Client: The target is a SnoaL-like domain-containing protein from Alphaproteobacteria: MPYTGPFEDRLAIRELLETYADAVTRCDAEAWGATWAEDAQWSLPDYPELGTTKGRPAIVAMWVEAMKSYPGIMFEAWPGSIEIDGDTAVMRSYTSEVYDQDGTTMRDRGLYEDTCVKIDGKWLFKSRSFRNIHRQHAPKGC

My starting design is an 80-residue minibinder: SNLKNMNSEERKELFLRLLRIAYEMRDNGGAHLGAPERGVVIQKLKEKKREVRRAMKEDPEFRRAIREEAKEFSRIVDQL

Predicted complex (target, then binder):
Amino acid sequence: MPYTGPFEDRLAIRELLETYADAVTRCDAEAWGATWAEDAQWSLPDYPELGTTKGRPAIVAMWVEAMKSYPGIMFEAWPGSIEIDGDTAVMRSYTSEVYDQDGTTMRDRGLYEDTCVKIDGKWLFKSRSFRNIHRQHAPKGC
Amino acid sequence: SNLKNMNSEERKELFLRLLRIAYEMRDNGGAHLGAPERGVVIQKLKEKKREVRRAMKEDPEFRRAIREEAKEFSRIVDQL
């Protein structure tokens, strides 16, 4: 069963992910940062040499710098699985991104392996680990 | 990975892996990453460039081993 646990918690986690994706698309650092727990971790396990970004302030600062190159990005995300155990959850989620770069439309697909925590009635990302799946490019406007 | 706790060989091994990542970013544009995640890799490479420069100053054996490659690493990272 790909989705287990209370319905209301599963819905809240889906909306957490949708809030995250909307904040990326709008380049809204405050809204994006609010989806992370204070002591969260953001990692790229395909690049272990680079280490993990730890803590919401560092995660937001890193993201703000990264997003300067992609102001027109359209970002989508959806869960493939959500497994809830009390106030913690494990989620596998997918991303789809579209943006322009150097006269080319870029289309990236990714996978996040997530842990979420419920703190004061709100679900937040405790850790997100990104792995790429696929990149496609096409002439701008296609 | 705390560079203060590494010997010269460990530092060289880590540096060569960082250089490989820099080549991937230059040659493939981070083809295996989404846009925000590509930006994170670039920022972390810039941080590692500063760490490598400090380690070269503190460790002459390391510096001698990677001096030429460090020039290329800096050039690539500066243009990402």

Where do they meet?

Consultant: The binder's first helix lies against target Tyr47, Glu49 and Leu50, and the following loop reaches target Arg135. Its second helix meets a largely hydrophobic surface including target Trp42, Leu44, Met62 and Tyr70. Nothing here is measured: all structures and effects on binding are a model's predictions.

Client: Should the binder mutation Q43G be considered a downgrade from the start?

Consultant: No, it is predicted to be a lateral move. Gln43 rests against target Met62 and Glu65, while glycine only grazes Met62, so that packing seems dispensable. The starting design remains the current lead.

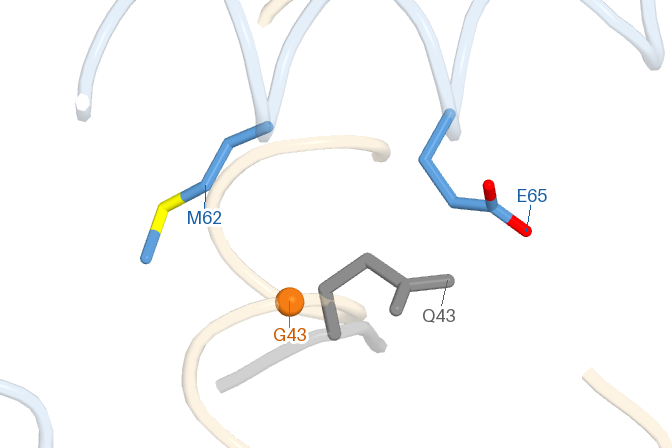
Q43G beside target Met62 and Glu65, with the old side chain gray, the new orange and target residues blue. Here and below, any dashes link polar atoms that lie close in one sampled model; a bond that most other predictions lack is treated as absent in the text.

Client: Is A31S+K44A+L45Q predicted to improve on the current lead?

Consultant: No, it is a large step backward, with no reliable placement on the target. Binder Lys44 and Leu45 both cover target Leu50 in the lead. Shortening one and making the other polar may expose it, though no single mutation can be blamed.

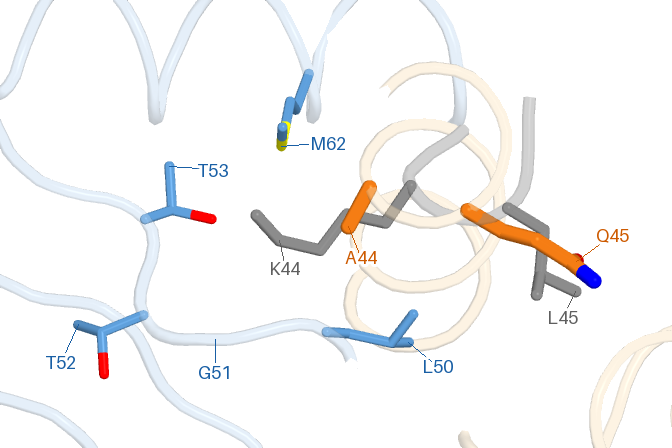
K44A and L45Q near target Leu50, Thr53 and Met62.

Client: Does A31W+L33V+E37Y make the association less stable?

Consultant: Yes, far less, by prediction, and the binding arrangement becomes uncertain. In the lead, binder Leu33 touches target Tyr47, and binder Glu37 hydrogen-bonds to target Tyr112. The new rings may crowd the site, but their effects cannot be separated from valine's.

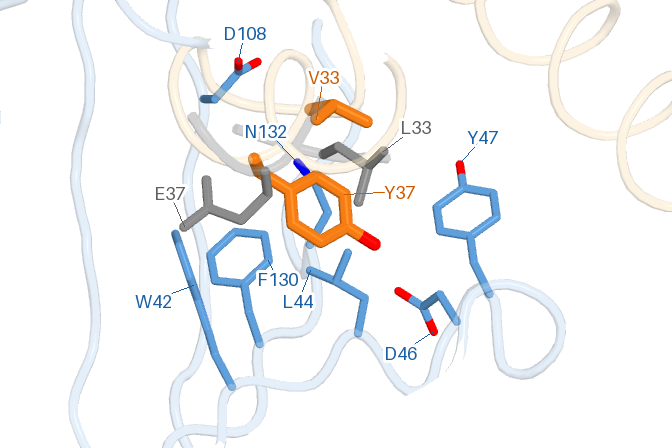
E37Y and L33V near target Leu44, Tyr47 and Phe130.

Client: Claim: the R38K variant binds better than the current lead. Agree or disagree?

Consultant: Agree, as modelled, and it becomes the current lead. On the second helix, Arg38 only brushes target Tyr70 and Gln101. Lysine lies against Tyr70 and hydrogen-bonds to target Tyr99 and Gln101. Its smaller charged tip apparently fits well enough to outweigh the positive target Arg135 nearby.

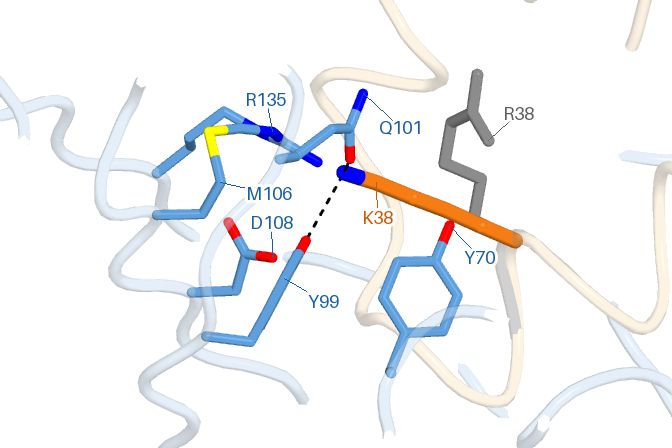
R38K among target Tyr70, Tyr99, Gln101 and Arg135.

Client: Does G29K weaken or strengthen binding?

Consultant: Neither; predicted binding holds steady, so Gly29 stays. This loop position trades a faint touch on target Arg135 for a salt bridge to target Asp102. Water and loop flexibility may cancel the benefit.

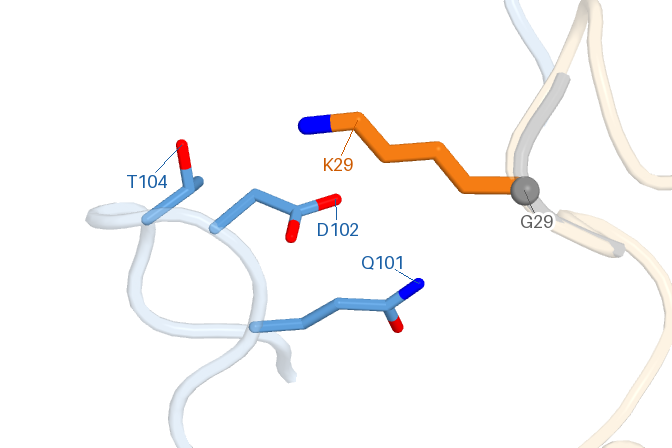
G29K near target Gln101, Asp102 and Thr104.

Client: Does S1W+K38S+K44V undermine what the current lead does well?

Consultant: Yes, severely, in the model. Binder Trp1 touches target Glu49, as serine does. But Ser38 loses the hydrogen bonds to target Tyr99 and Gln101, Val44 loses the one to target Thr53, and binder Leu45 and Lys48 leave target Leu50. These losses plausibly add up.

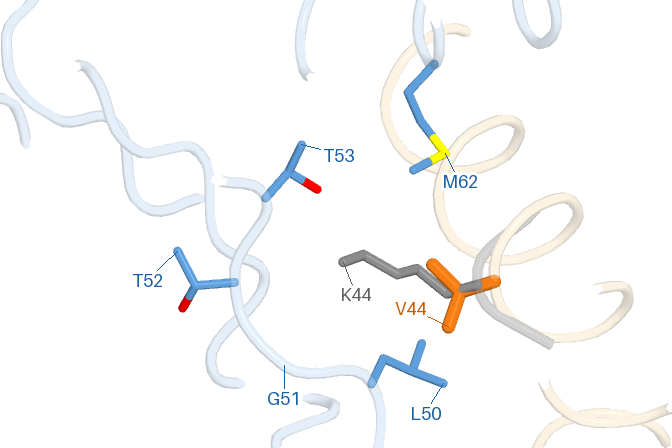
K44V near target Leu50, Thr53 and Met62.

Client: Is A31Y+E37Y+G39F a downgrade?

Consultant: Yes, a large predicted one, without a trustworthy bound structure. Aromatic rings replace a loop alanine beside target Arg135, the glutamate bonded to target Tyr112, and a glycine beside target Ala66. Crowding is plausible. Both variants containing E37Y fare badly, but neither isolates it.

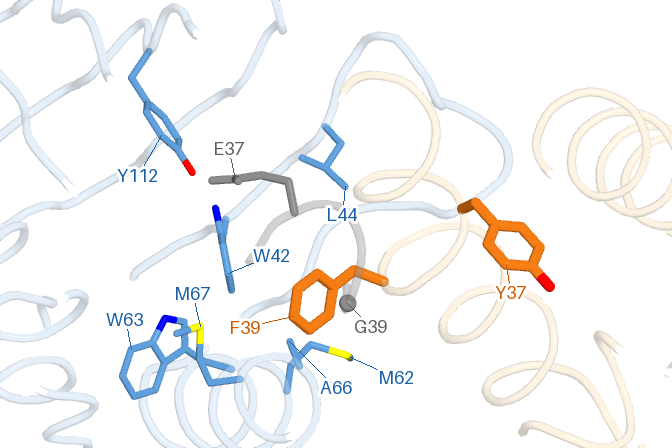
E37Y and G39F, overlaid on the earlier design's pose, near target Leu44, Ala66 and Tyr112.

Client: Is R17H predicted to be an improvement?

Consultant: No, a step backward. Arg17, on the first helix, forms a salt bridge with target Glu49. Histidine still touches and hydrogen-bonds to it, but is shorter and mostly neutral, suggesting that the charge matters.

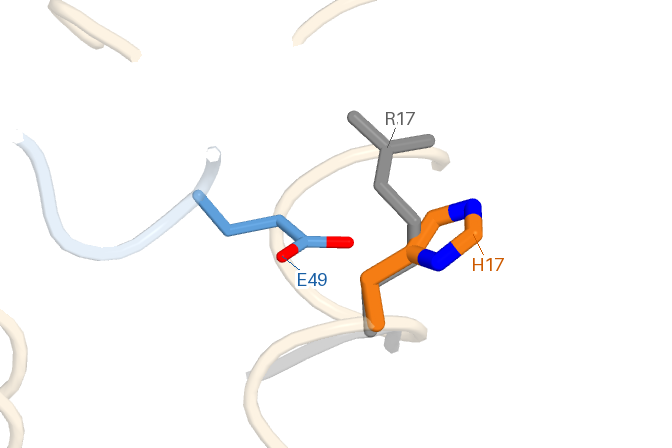
R17H beside target Glu49.

Client: Does L45Y make the association less stable?

Consultant: Yes, the computed association is much less stable. Tyrosine meets target Leu50 as leucine does, but binder Ile21 loses target Glu49 and Leu50, and binder Leu33 loses target Phe130. The larger ring may push neighboring parts of the binder out of position.

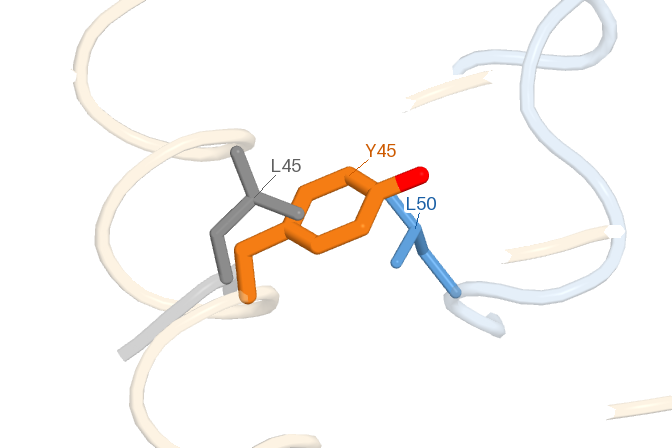
L45Y beside target Leu50.

Client: Claim: the A31Q variant binds better. Agree or disagree?

Consultant: Disagree; it is predicted to be about equal, so Ala31 stays. The loop gives up a backbone hydrogen bond to target Arg135, and glutamine merely skims that residue and target Asn132. That bond seems to contribute little.

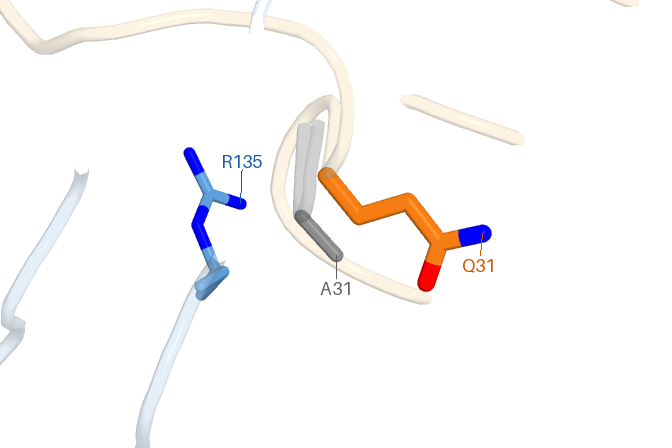
Position 31 with A31Q, near target Arg135.

Client: Does I21L weaken or strengthen binding?

Consultant: It weakens predicted binding. Both side chains nestle against target Tyr47, Glu49 and Leu50, but with leucine, binder Arg17 loses its salt bridge to Glu49. Isoleucine's branching may hold the first helix where that pair can form.

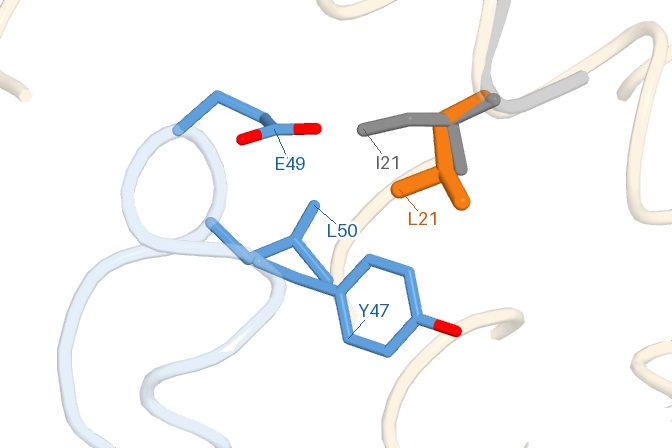
I21L against target Tyr47, Glu49 and Leu50.

Client: Does P36N undermine the current lead?

Consultant: No, it builds on it in the predictions and becomes the current lead. Near the start of the second helix, Pro36 touches target Met67. Asparagine instead lies against target Trp42 and Trp63 and hydrogen-bonds to Trp63. An amide seems to suit these rings, offering a polar partner that proline's side chain cannot.

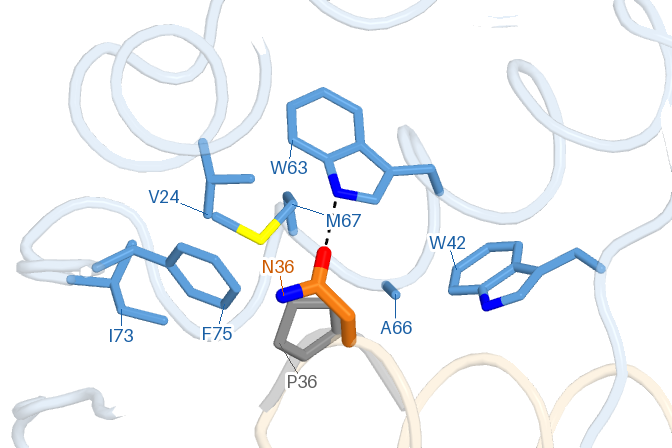
P36N near target Trp42, Trp63 and Met67.

Client: Should V41M be considered a downgrade?

Consultant: Yes, a predicted downgrade. Methionine keeps valine's contacts with target Tyr47 and Leu50 and adds target Leu44. However, binder Leu33 loses Tyr47 and binder Val40 loses Leu44, so the longer chain appears to displace its neighbors.

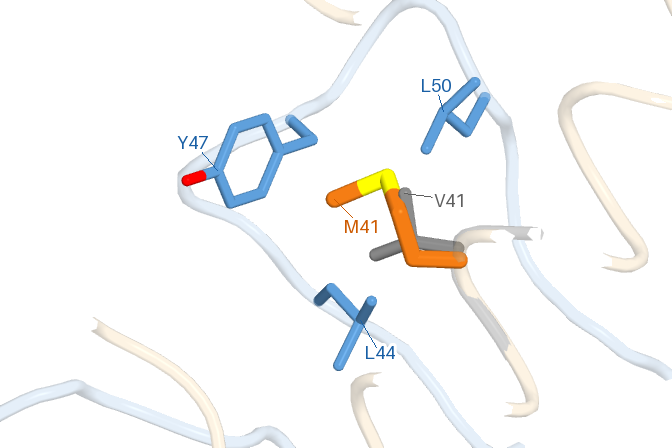
V41M among target Leu44, Tyr47 and Leu50.

Client: Is I21L+N36P+K48V predicted to be an improvement?

Consultant: No, a major step backward. Proline returns to target Met67 and Ile73, abandoning the tryptophans. Binder Val48 no longer holds target Leu50, and binder Arg17 again loses target Glu49. Leu21 and Pro36 are each less favored in single comparisons; K48V's share is unknown.

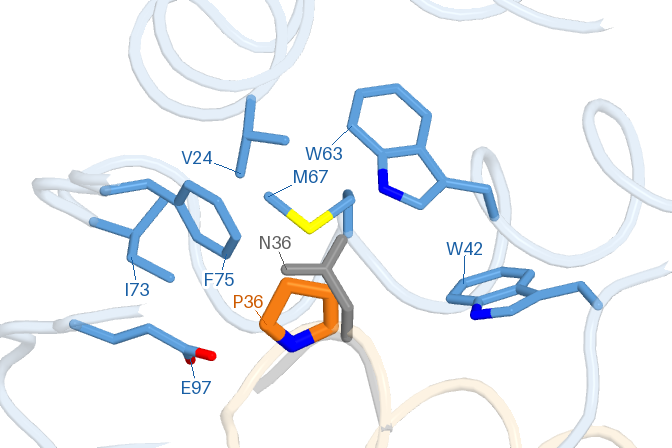
N36P near target Trp42, Trp63, Met67 and Ile73.

Client: Does L14F+L16F+N36Q make the association less stable?

Consultant: No, it is predicted to become more stable, making this the current lead. Binder Phe14 touches target Glu49 as leucine does, and position 16 has no lasting target contact either way. Gln36 keeps both tryptophan contacts and the hydrogen bond while also reaching target Val24. That extra reach may help, but the gain belongs to the mutations together.

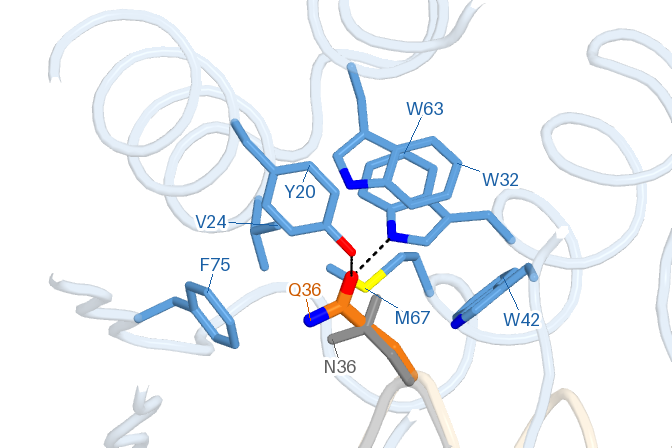
N36Q near target Val24, Trp42 and Trp63.

Client: Claim: the K44Q variant binds better. Agree or disagree?

Consultant: Disagree; it is expected to bind worse. Binder Lys44 spans target Leu50 and Met62. Glutamine keeps Leu50 and hydrogen-bonds to target Thr53, but loses Met62. Lysine's long hydrocarbon stem, or perhaps its charge, seems worth more than that bond.

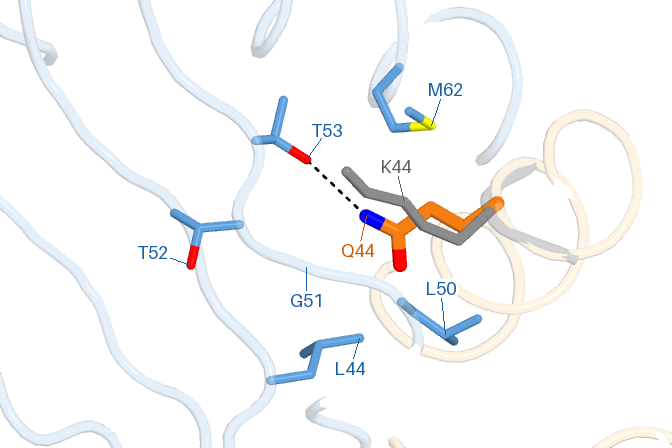
K44Q near target Leu50, Thr53 and Met62.

Client: Does E24Q weaken or strengthen binding?

Consultant: Neither, by prediction, so Glu24 stays. This first-helix glutamate hydrogen-bonds to target Tyr47, which glutamine hardly contacts. The bond appears to be optional.

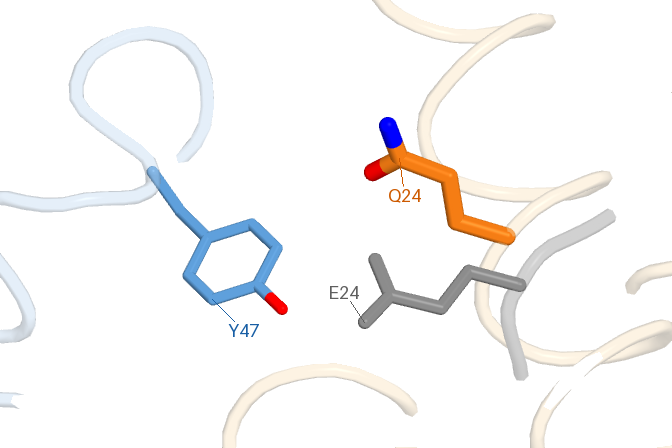
E24Q beside target Tyr47.

Client: Does E37S undermine the current lead?

Consultant: Yes, greatly, as modelled. Serine still touches target Leu44 and Phe130 and removes a like charge near target Glu97, but loses both packing and hydrogen bonding with target Tyr112. Binder Gln36 also loses target Trp42, and binder Lys38 its bond to target Gln101. Glutamate's reach probably anchors this whole stretch.

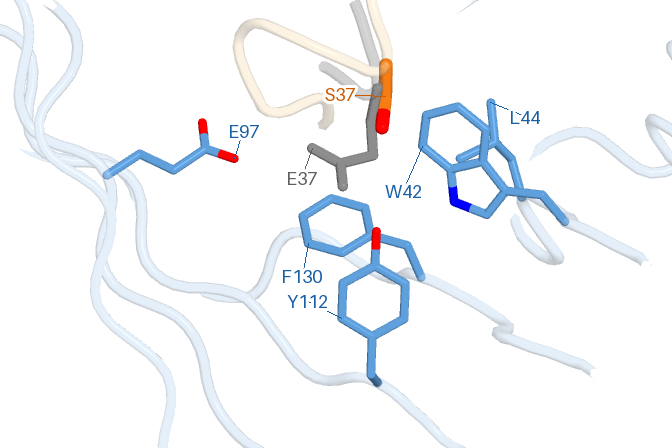
E37S among target Leu44, Glu97, Tyr112 and Phe130.

Client: Is L33F a downgrade?

Consultant: Yes, according to the predictions. Phenylalanine keeps this loop position's contact with target Tyr47 and its backbone bond to target Arg135, but exchanges target Phe130 for Leu44. Flexible leucine may fit between the aromatic rings better.

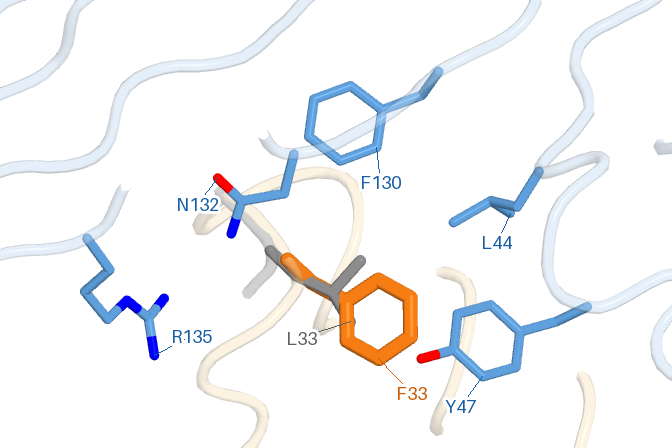
L33F near target Leu44, Tyr47, Phe130 and Arg135.

Client: Which design comes out best?

Consultant: The one carrying L14F+L16F+P36Q+R38K, with a confidently modelled interface and far better predicted binding than the start: SNLKNMNSEERKEFFFRLLRIAYEMRDNGGAHLGAQEKGVVIQKLKEKKREVRRAMKEDPEFRRAIREEAKEFSRIVDQL

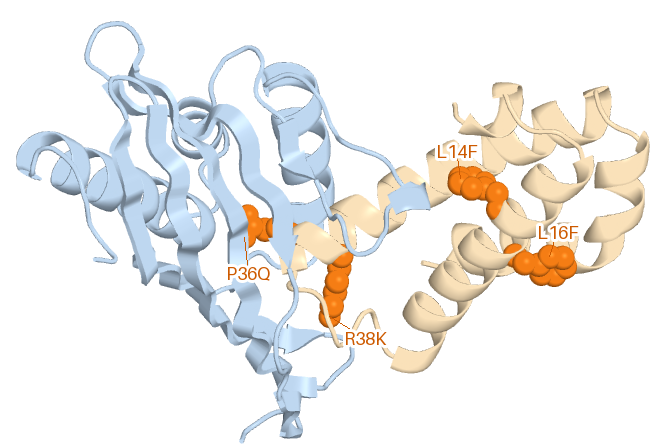
The final complex, with the target pale blue, the binder pale orange and side chains that differ from the start as orange spheres.

Client: So what does this target want from a binder?

Consultant: The predictions favor an interface centered on binder positions 36 to 38: an amide at 36 for target Trp42 and Trp63, glutamate at 37 for target Tyr112, and lysine at 38 for target Tyr99 and Gln101. Around target Tyr47, Glu49 and Leu50, they favor the binder's positively charged Arg17, branched Ile21 and Val41, and long Lys44, with Leu33 reaching target Phe130. Binder positions 24, 29, 31 and 43 tolerate the single mutations tried.

They disfavor bulkier side chains at binder positions 33, 41 and 45, shorter ones at 17, 37 and 44, and proline at 36. A new contact seems to be a poor bargain when it dislodges those around it.